# Side-chain swaps in a nanobody against a plasmid killer protein

The starting design is a 115-residue nanobody (VHH), modelled against a largely helical face of a bacterial target, the plasmid maintenance system killer protein.

Target sequence: MIRTIKHTGLKRLFERDETKGLPADKIKRIKAILFALETATSPEQLNLFPGARVHPLKGDLKGYWSASVSGNWRIIFRYDEGDVYDVDLVDYH

Starting design: QLQLVESGGGLVQAGGSMRLSCAASRNIAGFSVGWHRQAPGKQRELVAKISRTRTKYADSVKGRFTISRDNTKNTVYLQMNSLKVEDTAVYYCAALDLPSQDIYWGQGTQVTVSS

Folding the sequences together gives this model.
Amino acid sequence: MIRTIKHTGLKRLFERDETKGLPADKIKRIKAILFALETATSPEQLNLFPGARVHPLKGDLKGYWSASVSGNWRIIFRYDEGDVYDVDLVDYH
Amino acid sequence: QLQLVESGGGLVQAGGSMRLSCAASRNIAGFSVGWHRQAPGKQRELVAKISRTRTKYADSVKGRFTISRDNTKNTVYLQMNSLKVEDTAVYYCAALDLPSQDIYWGQGTQVTVSS
């Protein structure tokens, strides 16, 4: 289950179905990723989305996972025993 | 397209049981399917979900609610036991087709738990 969300736009979308502050053409994919994160049994399950390229992050973001939204935009999150924390939307170059 | 139709809601006394059904218009074996609920003035919340062989429950319903599916009937069930007034809400069925990223919602069924 999703326990915490860092990104304000993602939090609004998740809690109130509000799209303000998010790329309009990516809302469908973002919603699908959030829906899947809510019930994910592992981060790798998100690789069923086309082009998600789910992988663990290193360095300062060790313990985080990345799922591609589009271009350089990623949803990143921490995963622990079926729960998801610190969900964020970042531009990853 | 996928249509989802919820049924089985109604009025029940606290401590009672109820089973909700979500009938799909076609095969949903490969879908991630869940029950959500929305109480008046509250946010919609996930109650229970089934994806392939795995189930997950909200903490508030764990041990009381059971999600199951019958793929031969294209139907997902929510068995609700030991119902509380706090379980009063509109219950929605939702299904995610992972490859297409499409999410389908039903129209909802009202569950009212009276003291």

Numbering is sequential along each chain and follows no antibody scheme. Residues belong to the binder unless marked as the target's. Every structure and binding outcome here is a computational estimate, and none has been measured.

Framework residue H36 gathers around target F35 with A94, L96 and I103 of the CDR3 loop, while L98 rests on target L48 and F49. The polar stretch from S100 to D102 meets the basic pair of target K28 and R29. In CDR2, K49, R54 and K56 lie along target T39 and T41. Elsewhere in the framework, L46 touches target M1 and E38, and D59 forms a salt bridge with target R3.

Each candidate adds one or more swaps to the baseline, meaning the best design so far, and is judged against it.

## The CDR loops along the target surface

Does K56N+P99L gain or lose affinity compared with the baseline?

Result: It loses predicted affinity. K56 lies against target M1 and T39 and hydrogen-bonds to the backbone of target G82, while P99 only grazes target P50. Asparagine may be too short to make lysine's bond, but the candidate has no reliable pose, and neither swap can be blamed alone.

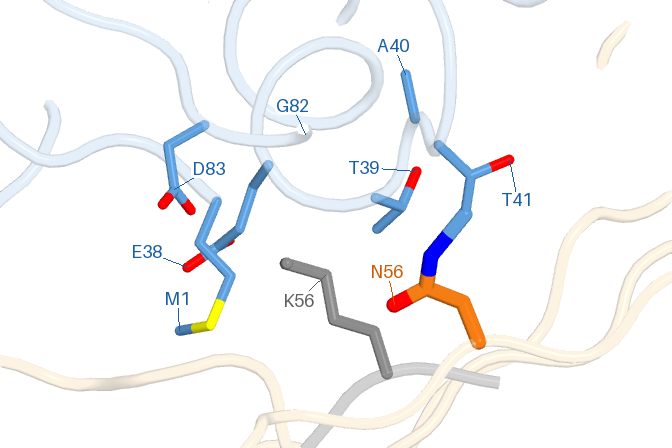
K56N near target M1, T39 and G82, with the old side chain in gray, the new one in orange and target residues in blue. These views use one predicted model apiece and draw its polar contacts as dashes; only those that persist from model to model count as bonds in the text.

True or false: Q101Y and the baseline bind about equally?

Result: False; the candidate is predicted to bind worse. Q101 fits among target K28, R29, A32 and F49, hydrogen-bonding to the arginine. A rigid ring may suit that spot less than a slim polar chain, though the model cannot place this candidate with confidence.

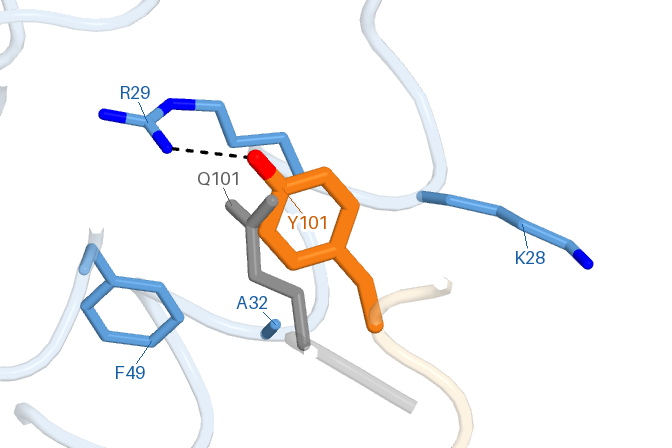
Q101Y among target K28, R29, A32 and F49.

With S32K+S51R+I103L, would the complex be more or less stable?

Result: Less stable, by the prediction. In the baseline, S32 of CDR1 skims target F35 and T39, S51 has no consistent partner, and I103 leans on target K31 and F35. The swaps add two long, positive side chains and reshape a hydrophobic one. No dependable pose emerges to show which matters.

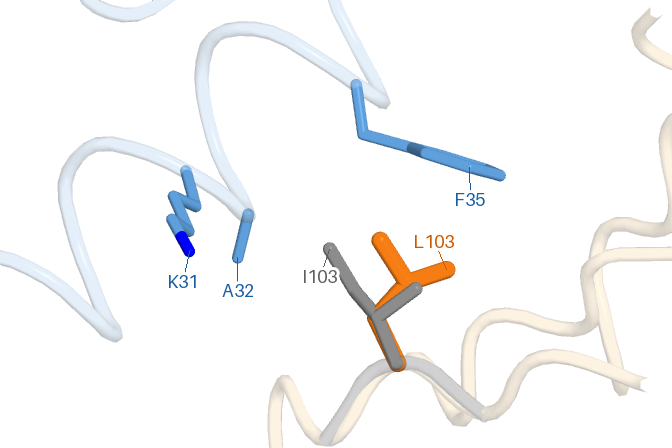
I103L near target K31, A32 and F35, with the candidate laid onto the baseline's pose.

How does P99I alter recognition of the target?

Result: Predicted recognition worsens. P99 hardly reaches target P50, and the candidate's placement is uncertain, so contacts explain little. Proline restricts the backbone, and its value here may lie in shaping CDR3.

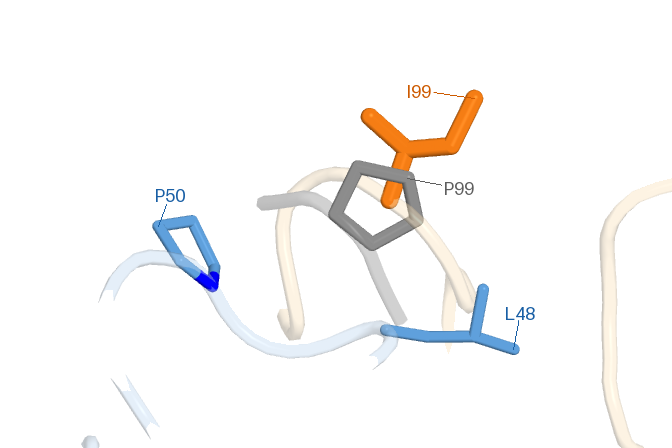
P99I beside target L48 and P50, overlaid on the baseline's pose.

Would you keep R54M+S100Y or drop it?

Result: Drop it; modelled binding suffers. R54 rests on target T41, and S100 hydrogen-bonds through its backbone to target K28. Methionine removes a charge and tyrosine adds bulk, but without a trustworthy pose the cause stays open.

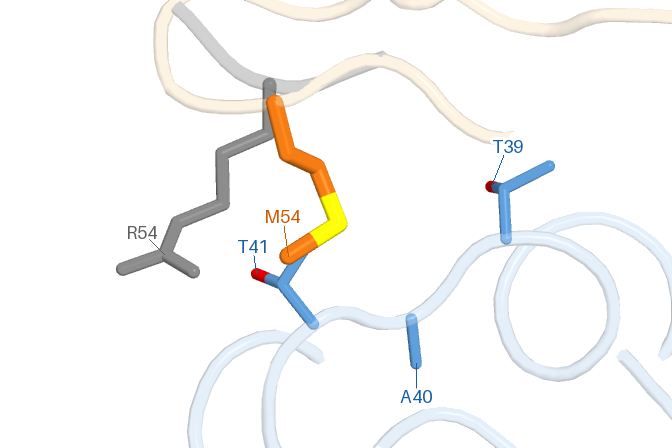
R54M near target T39, A40 and T41, overlaid on the baseline's pose.

What would you expect K49Q+R54S to do to binding strength?

Result: Strengthen it, according to the model, and this candidate becomes the baseline. K49 touches and hydrogen-bonds to both target F35 and T39, whereas Q49 simply rests on the threonine. S54 gives up arginine's packing on target T41 for a light touch there and at target Q45.

The gains appear nearby, where K56 adds hydrogen bonds to the backbone of target E38 and A40 and settles against target T41. Removing two long, positive neighbours may let it seat better, although L96 loses contact with target A32.

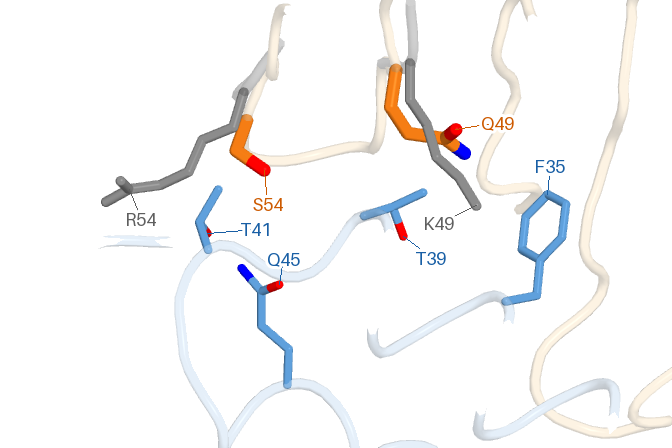
K49Q+R54S with target F35, T39, T41 and Q45.

## CDR3 at the target's basic pair, and position 56 in CDR2

Does S100G gain or lose affinity against the new baseline?

Result: It is predicted to lose affinity. The backbone hydrogen bond to target K28 survives, so the contacts do not account for the drop. Glycine may make the loop more flexible and costlier to hold in place.

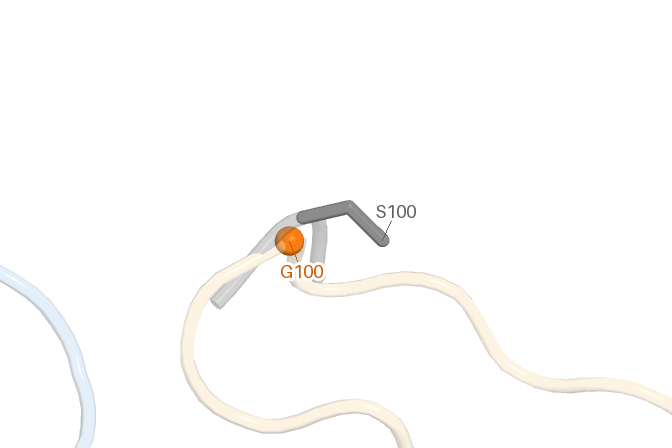
The S100G swap, with no target residue close enough to draw.

True or false: D102Q binds about as well as the baseline?

Result: False; computed binding is weaker. D102 forms a salt bridge with target K28, which neutral Q102 only brushes. Since this is a lone swap, the lost charge pair is the likely cause.

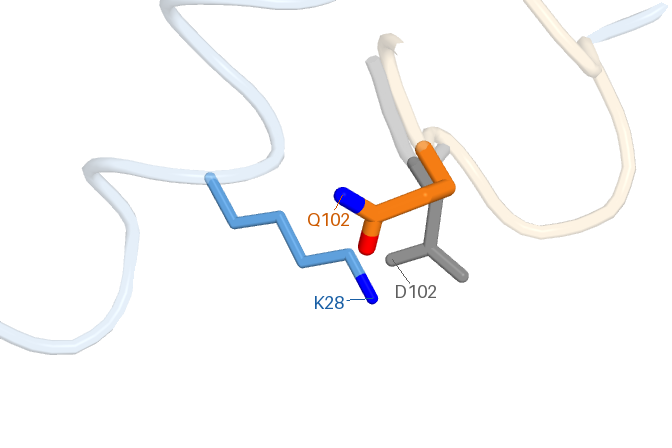
D102Q beside target K28.

Would K56A+L98F+Q101E make the complex more or less stable?

Result: Far more stable in the model, so all three swaps enter the baseline. F98 keeps leucine's contacts with target L48 and F49 and also reaches target A36. E101 turns a hydrogen bond with target R29 into a salt bridge, and L96 gains packing on target A32 and F49. Meanwhile, A56 loses all of lysine's backbone bonds and touches only target T39.

Fuller hydrophobic cover and a new charge pair plausibly drive the gain, but this candidate cannot separate the three swaps.

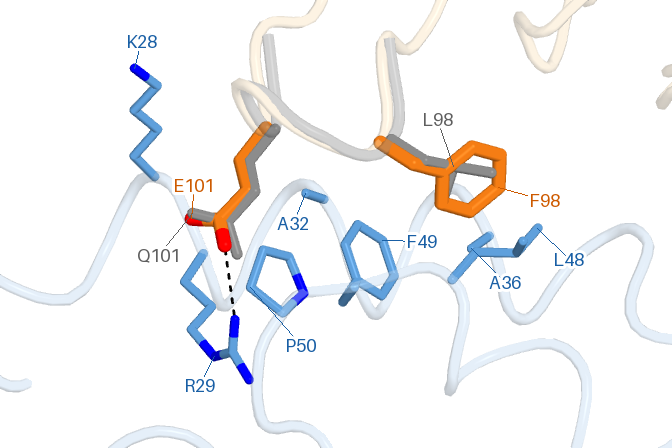
L98F+Q101E with target K28, R29, A32, A36, L48 and F49.

How does A56E change the way the binder recognises its target?

Result: Predicted recognition is about the same, and the baseline keeps A56. Both side chains rest on target T39. The site seems to tolerate a negative charge without offering it a new partner.

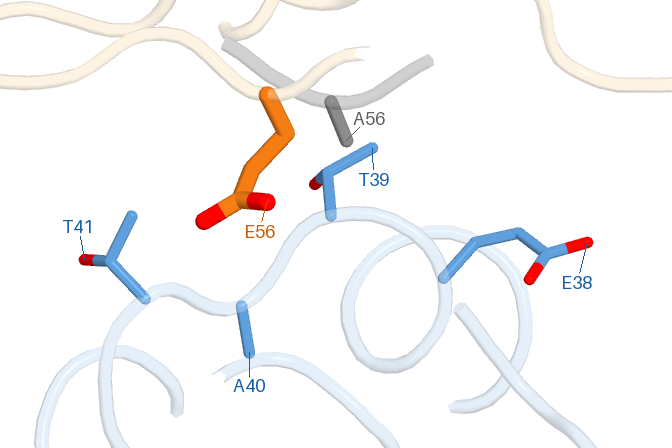
A56E near target E38, T39, A40 and T41.

Is E101L one to keep or to drop?

Result: Drop it; predicted binding suffers badly. Leucine touches the same target residues, K28, R29, A32 and F49, but cannot form the salt bridge. The pose also shifts, taking L46 off target M1 and E38. Filling this space is apparently no substitute for a polar partner for target R29.

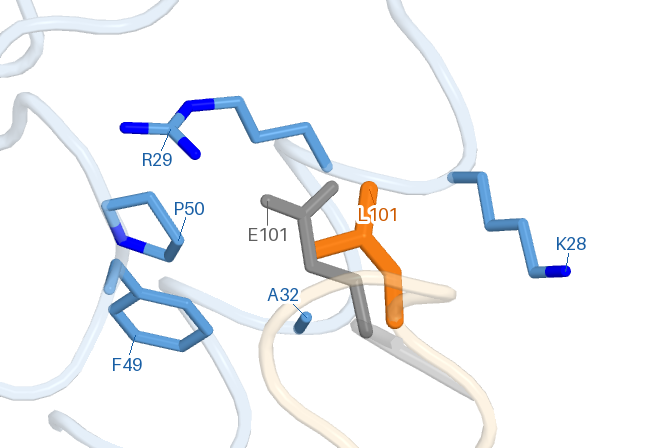
E101L among target K28, R29, A32 and F49.

What, if anything, should I50H+E101W+D102Q do to binding?

Result: The model expects it to weaken greatly. The salt bridges to target K28 and R29 both vanish, and the nanobody adopts a different pose, with W101 against target F14, L34 and E38. H50 loses isoleucine's faint contact with target T39. The two acids may help orient the binder, which would fit the separate losses from D102Q and E101L.

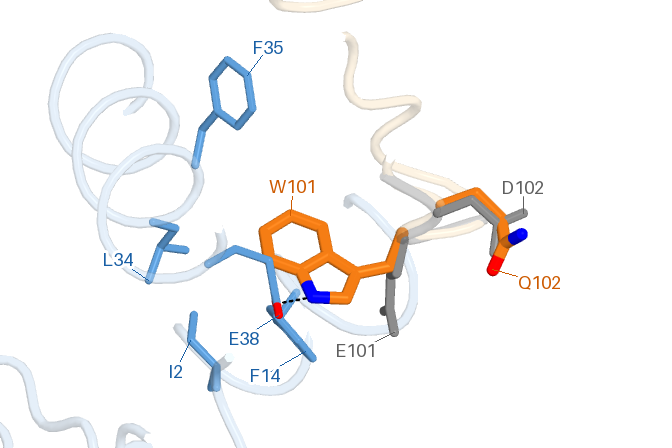
E101W+D102Q near target F14, L34 and E38, with the baseline laid onto the candidate's pose.

## Around target F35 and T39

Does T53L+L96V gain or lose affinity?

Result: It loses a great deal of predicted affinity. T53 hydrogen-bonds to target Q45, which leucine's side chain cannot do. L96 spans target A32, F35, A36 and F49, while the shorter valine reaches only the first two. Either loss could matter.

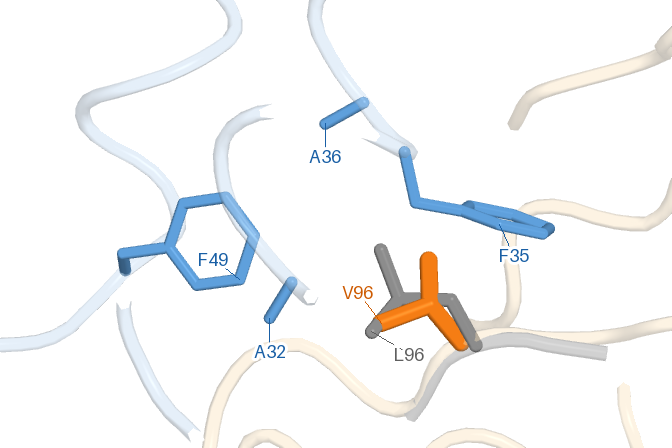
L96V with target A32, F35, A36 and F49.

True or false: Q49K+A56K+S100D binds about as well as the baseline?

Result: False; it binds far worse in the prediction. Q49, seen here touching and hydrogen-bonding to target F35 and T39, gives way to a lysine that engages only the threonine. K56 bonds to the backbone of target A40 and G82. D100 keeps the backbone bond to target K28, but E101 stops packing on that residue. With contacts both gained and lost, no single swap stands out as the cause.

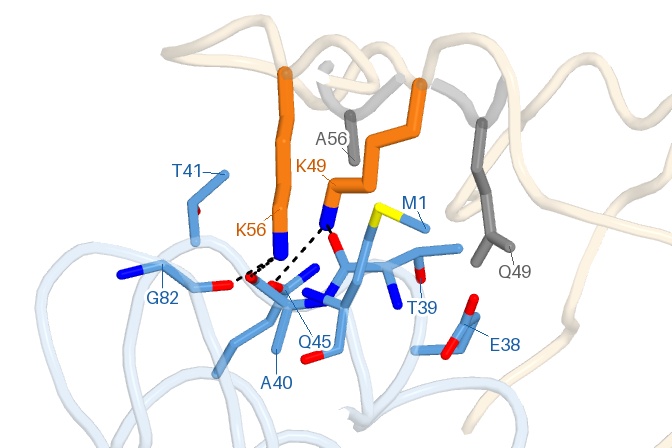
Q49K+A56K near target M1, F35, T39, A40 and G82.

If I103F goes in, is the complex more or less stable?

Result: Much less stable, as modelled. The ring retains isoleucine's contacts with target K31 and F35 and adds target A32, while L46 loses target M1. That hardly explains so large a drop. One possibility is that the site favors isoleucine's compact, branched shape.

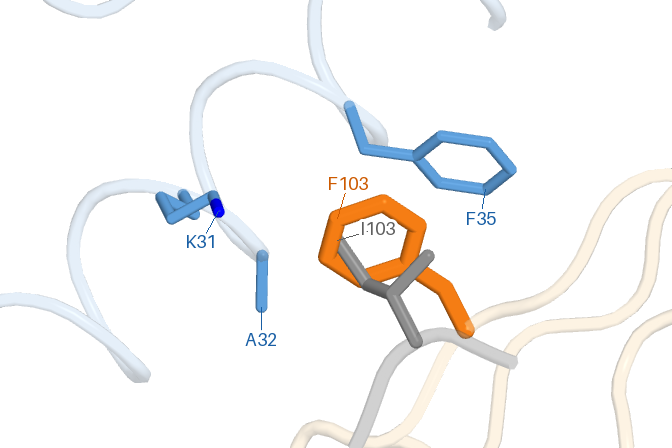
I103F beside target K31, A32 and F35.

What does S32Y+A94L+F98Y do to recognition?

Result: Computed recognition worsens sharply. Y32 and L94 both stay on target F35, and Y32 adds target T39. Y98 holds target L48 and F49 but loses target A36. Elsewhere, Q49 comes off target F35, and L46 off target M1 and E38. Crowding around target F35 could be responsible, as could a hydroxyl on a hydrophobic patch.

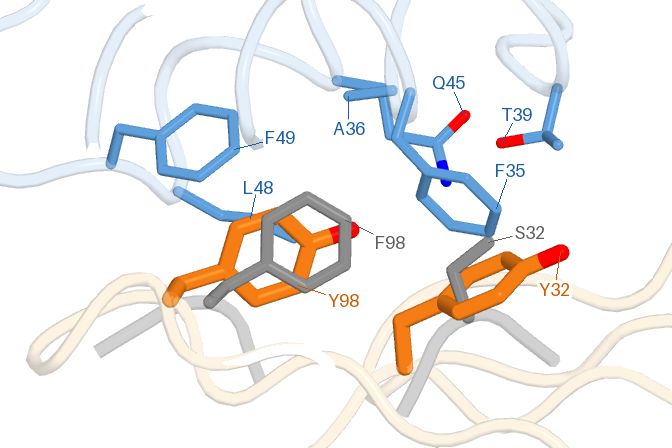
S32Y+F98Y with target F35, A36, T39, L48 and F49.

## CDR2 and the target backbone

Would you keep A56K on its own, or drop it?

Result: Keep it; predicted binding improves, and it joins the baseline. Where alanine touches only target T39, lysine also meets target T41 and hydrogen-bonds to the backbone of target E38, A40 and G82. Carbonyl oxygens exposed at the end of a helix are natural partners for its charged tip. S54 also gains hydrogen bonds to target T41 and Q45.

This suggests that L98F+Q101E earns its gain despite K56A, and that the trouble with Q49K+A56K+S100D involves one or both of the other swaps.

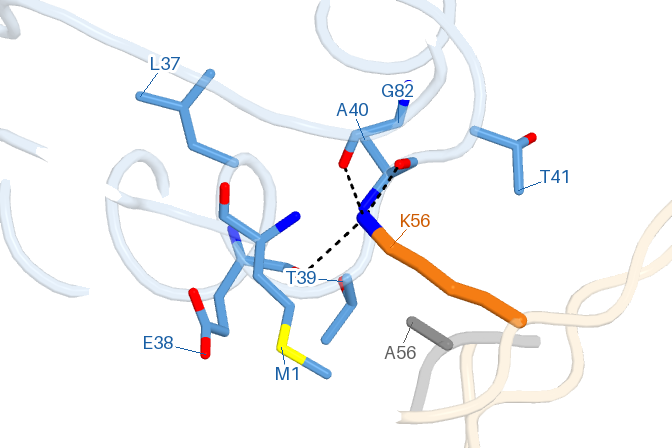
A56K among target E38, T39, A40, T41 and G82.

What would you expect from Q49K+S54R+D102S?

Result: Much weaker predicted binding. K49 bonds to the backbone of target T39 and A40, while K56 loses its bonds to target E38 and A40, as though the two lysines compete. R54 still touches target T41 but lacks serine's hydrogen bonds, and S102 gives up the salt bridge to target K28. All three swaps may contribute.

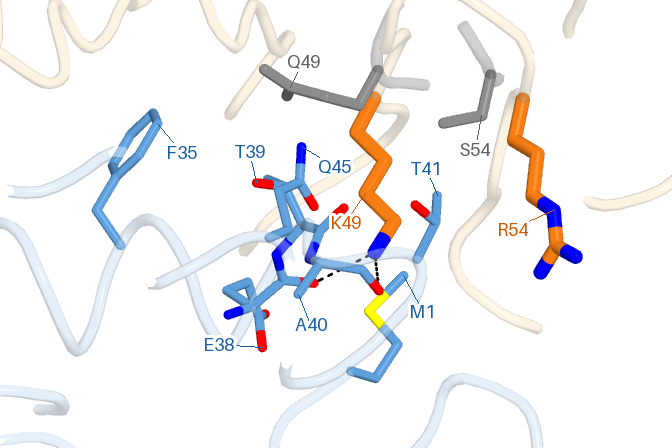
Q49K+S54R near target E38, T39, A40, T41 and Q45.

Does Q49K+K56N gain or lose affinity?

Result: It loses affinity in the model. K49 stays on target T39 and bonds to the backbone of target E38, but N56 merely grazes target G82. A lysine at 49 apparently cannot replace the network made from 56.

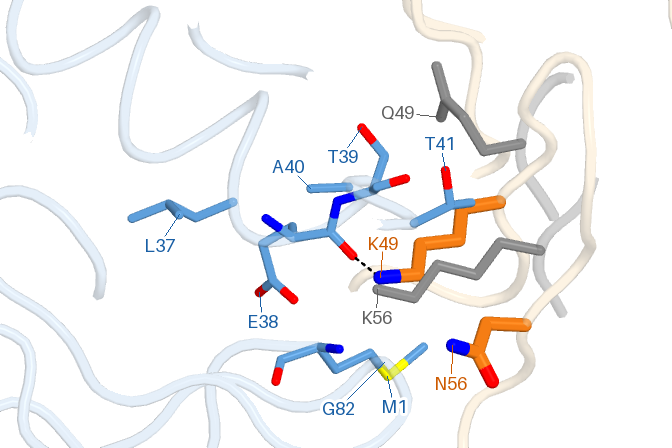
Q49K+K56N with target E38, T39, A40, T41 and G82.

## What this target wants from a binder

The best design overall is the start plus K49Q+R54S+L98F+Q101E. It is predicted to bind far better than the start, with a confidently modelled interface.

Final design: QLQLVESGGGLVQAGGSMRLSCAASRNIAGFSVGWHRQAPGKQRELVAQISRTSTKYADSVKGRFTISRDNTKNTVYLQMNSLKVEDTAVYYCAALDFPSEDIYWGQGTQVTVSS

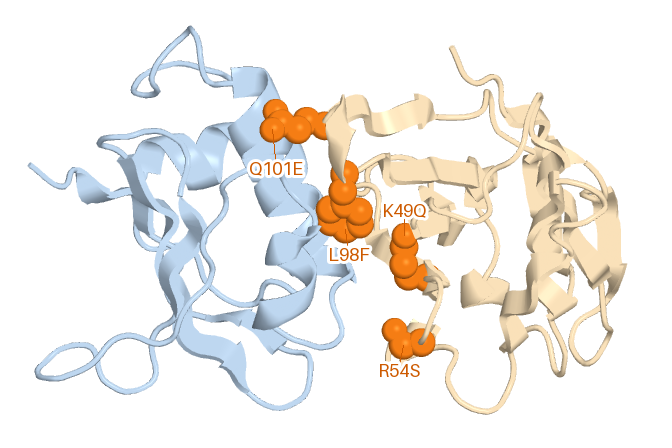
The whole final complex, with the target in pale blue, the binder in pale orange and side chains that differ from the start as orange spheres.

The predictions favor a closely fitted hydrophobic centre. H36, A94, L96, I103 and W105 surround target F35, while F98 covers target A36, L48 and F49. Extra bulk is no sure gain: phenylalanine at 103 is strongly disfavored, and valine at 96, leucine at 94 and tyrosine at 98 all appear in much poorer combinations.

Beside that centre, they favor two acids, E101 for target R29 and D102 for target K28. Avoid neutral replacements for either. They also favor keeping P99 and S100, perhaps for the shape these give the loop.

In CDR2, the preferred arrangement is a lysine at 56 reaching the backbone of target E38, A40 and G82, with neutral, polar Q49 and S54 nearby. Avoid shortening that lysine or adding positive side chains at 49 and 54, though those two positions are only ever changed alongside others. Framework L46 on target M1, E38 and T39, and D59 paired with target R3, round out the modelled interface, but no candidate tests them.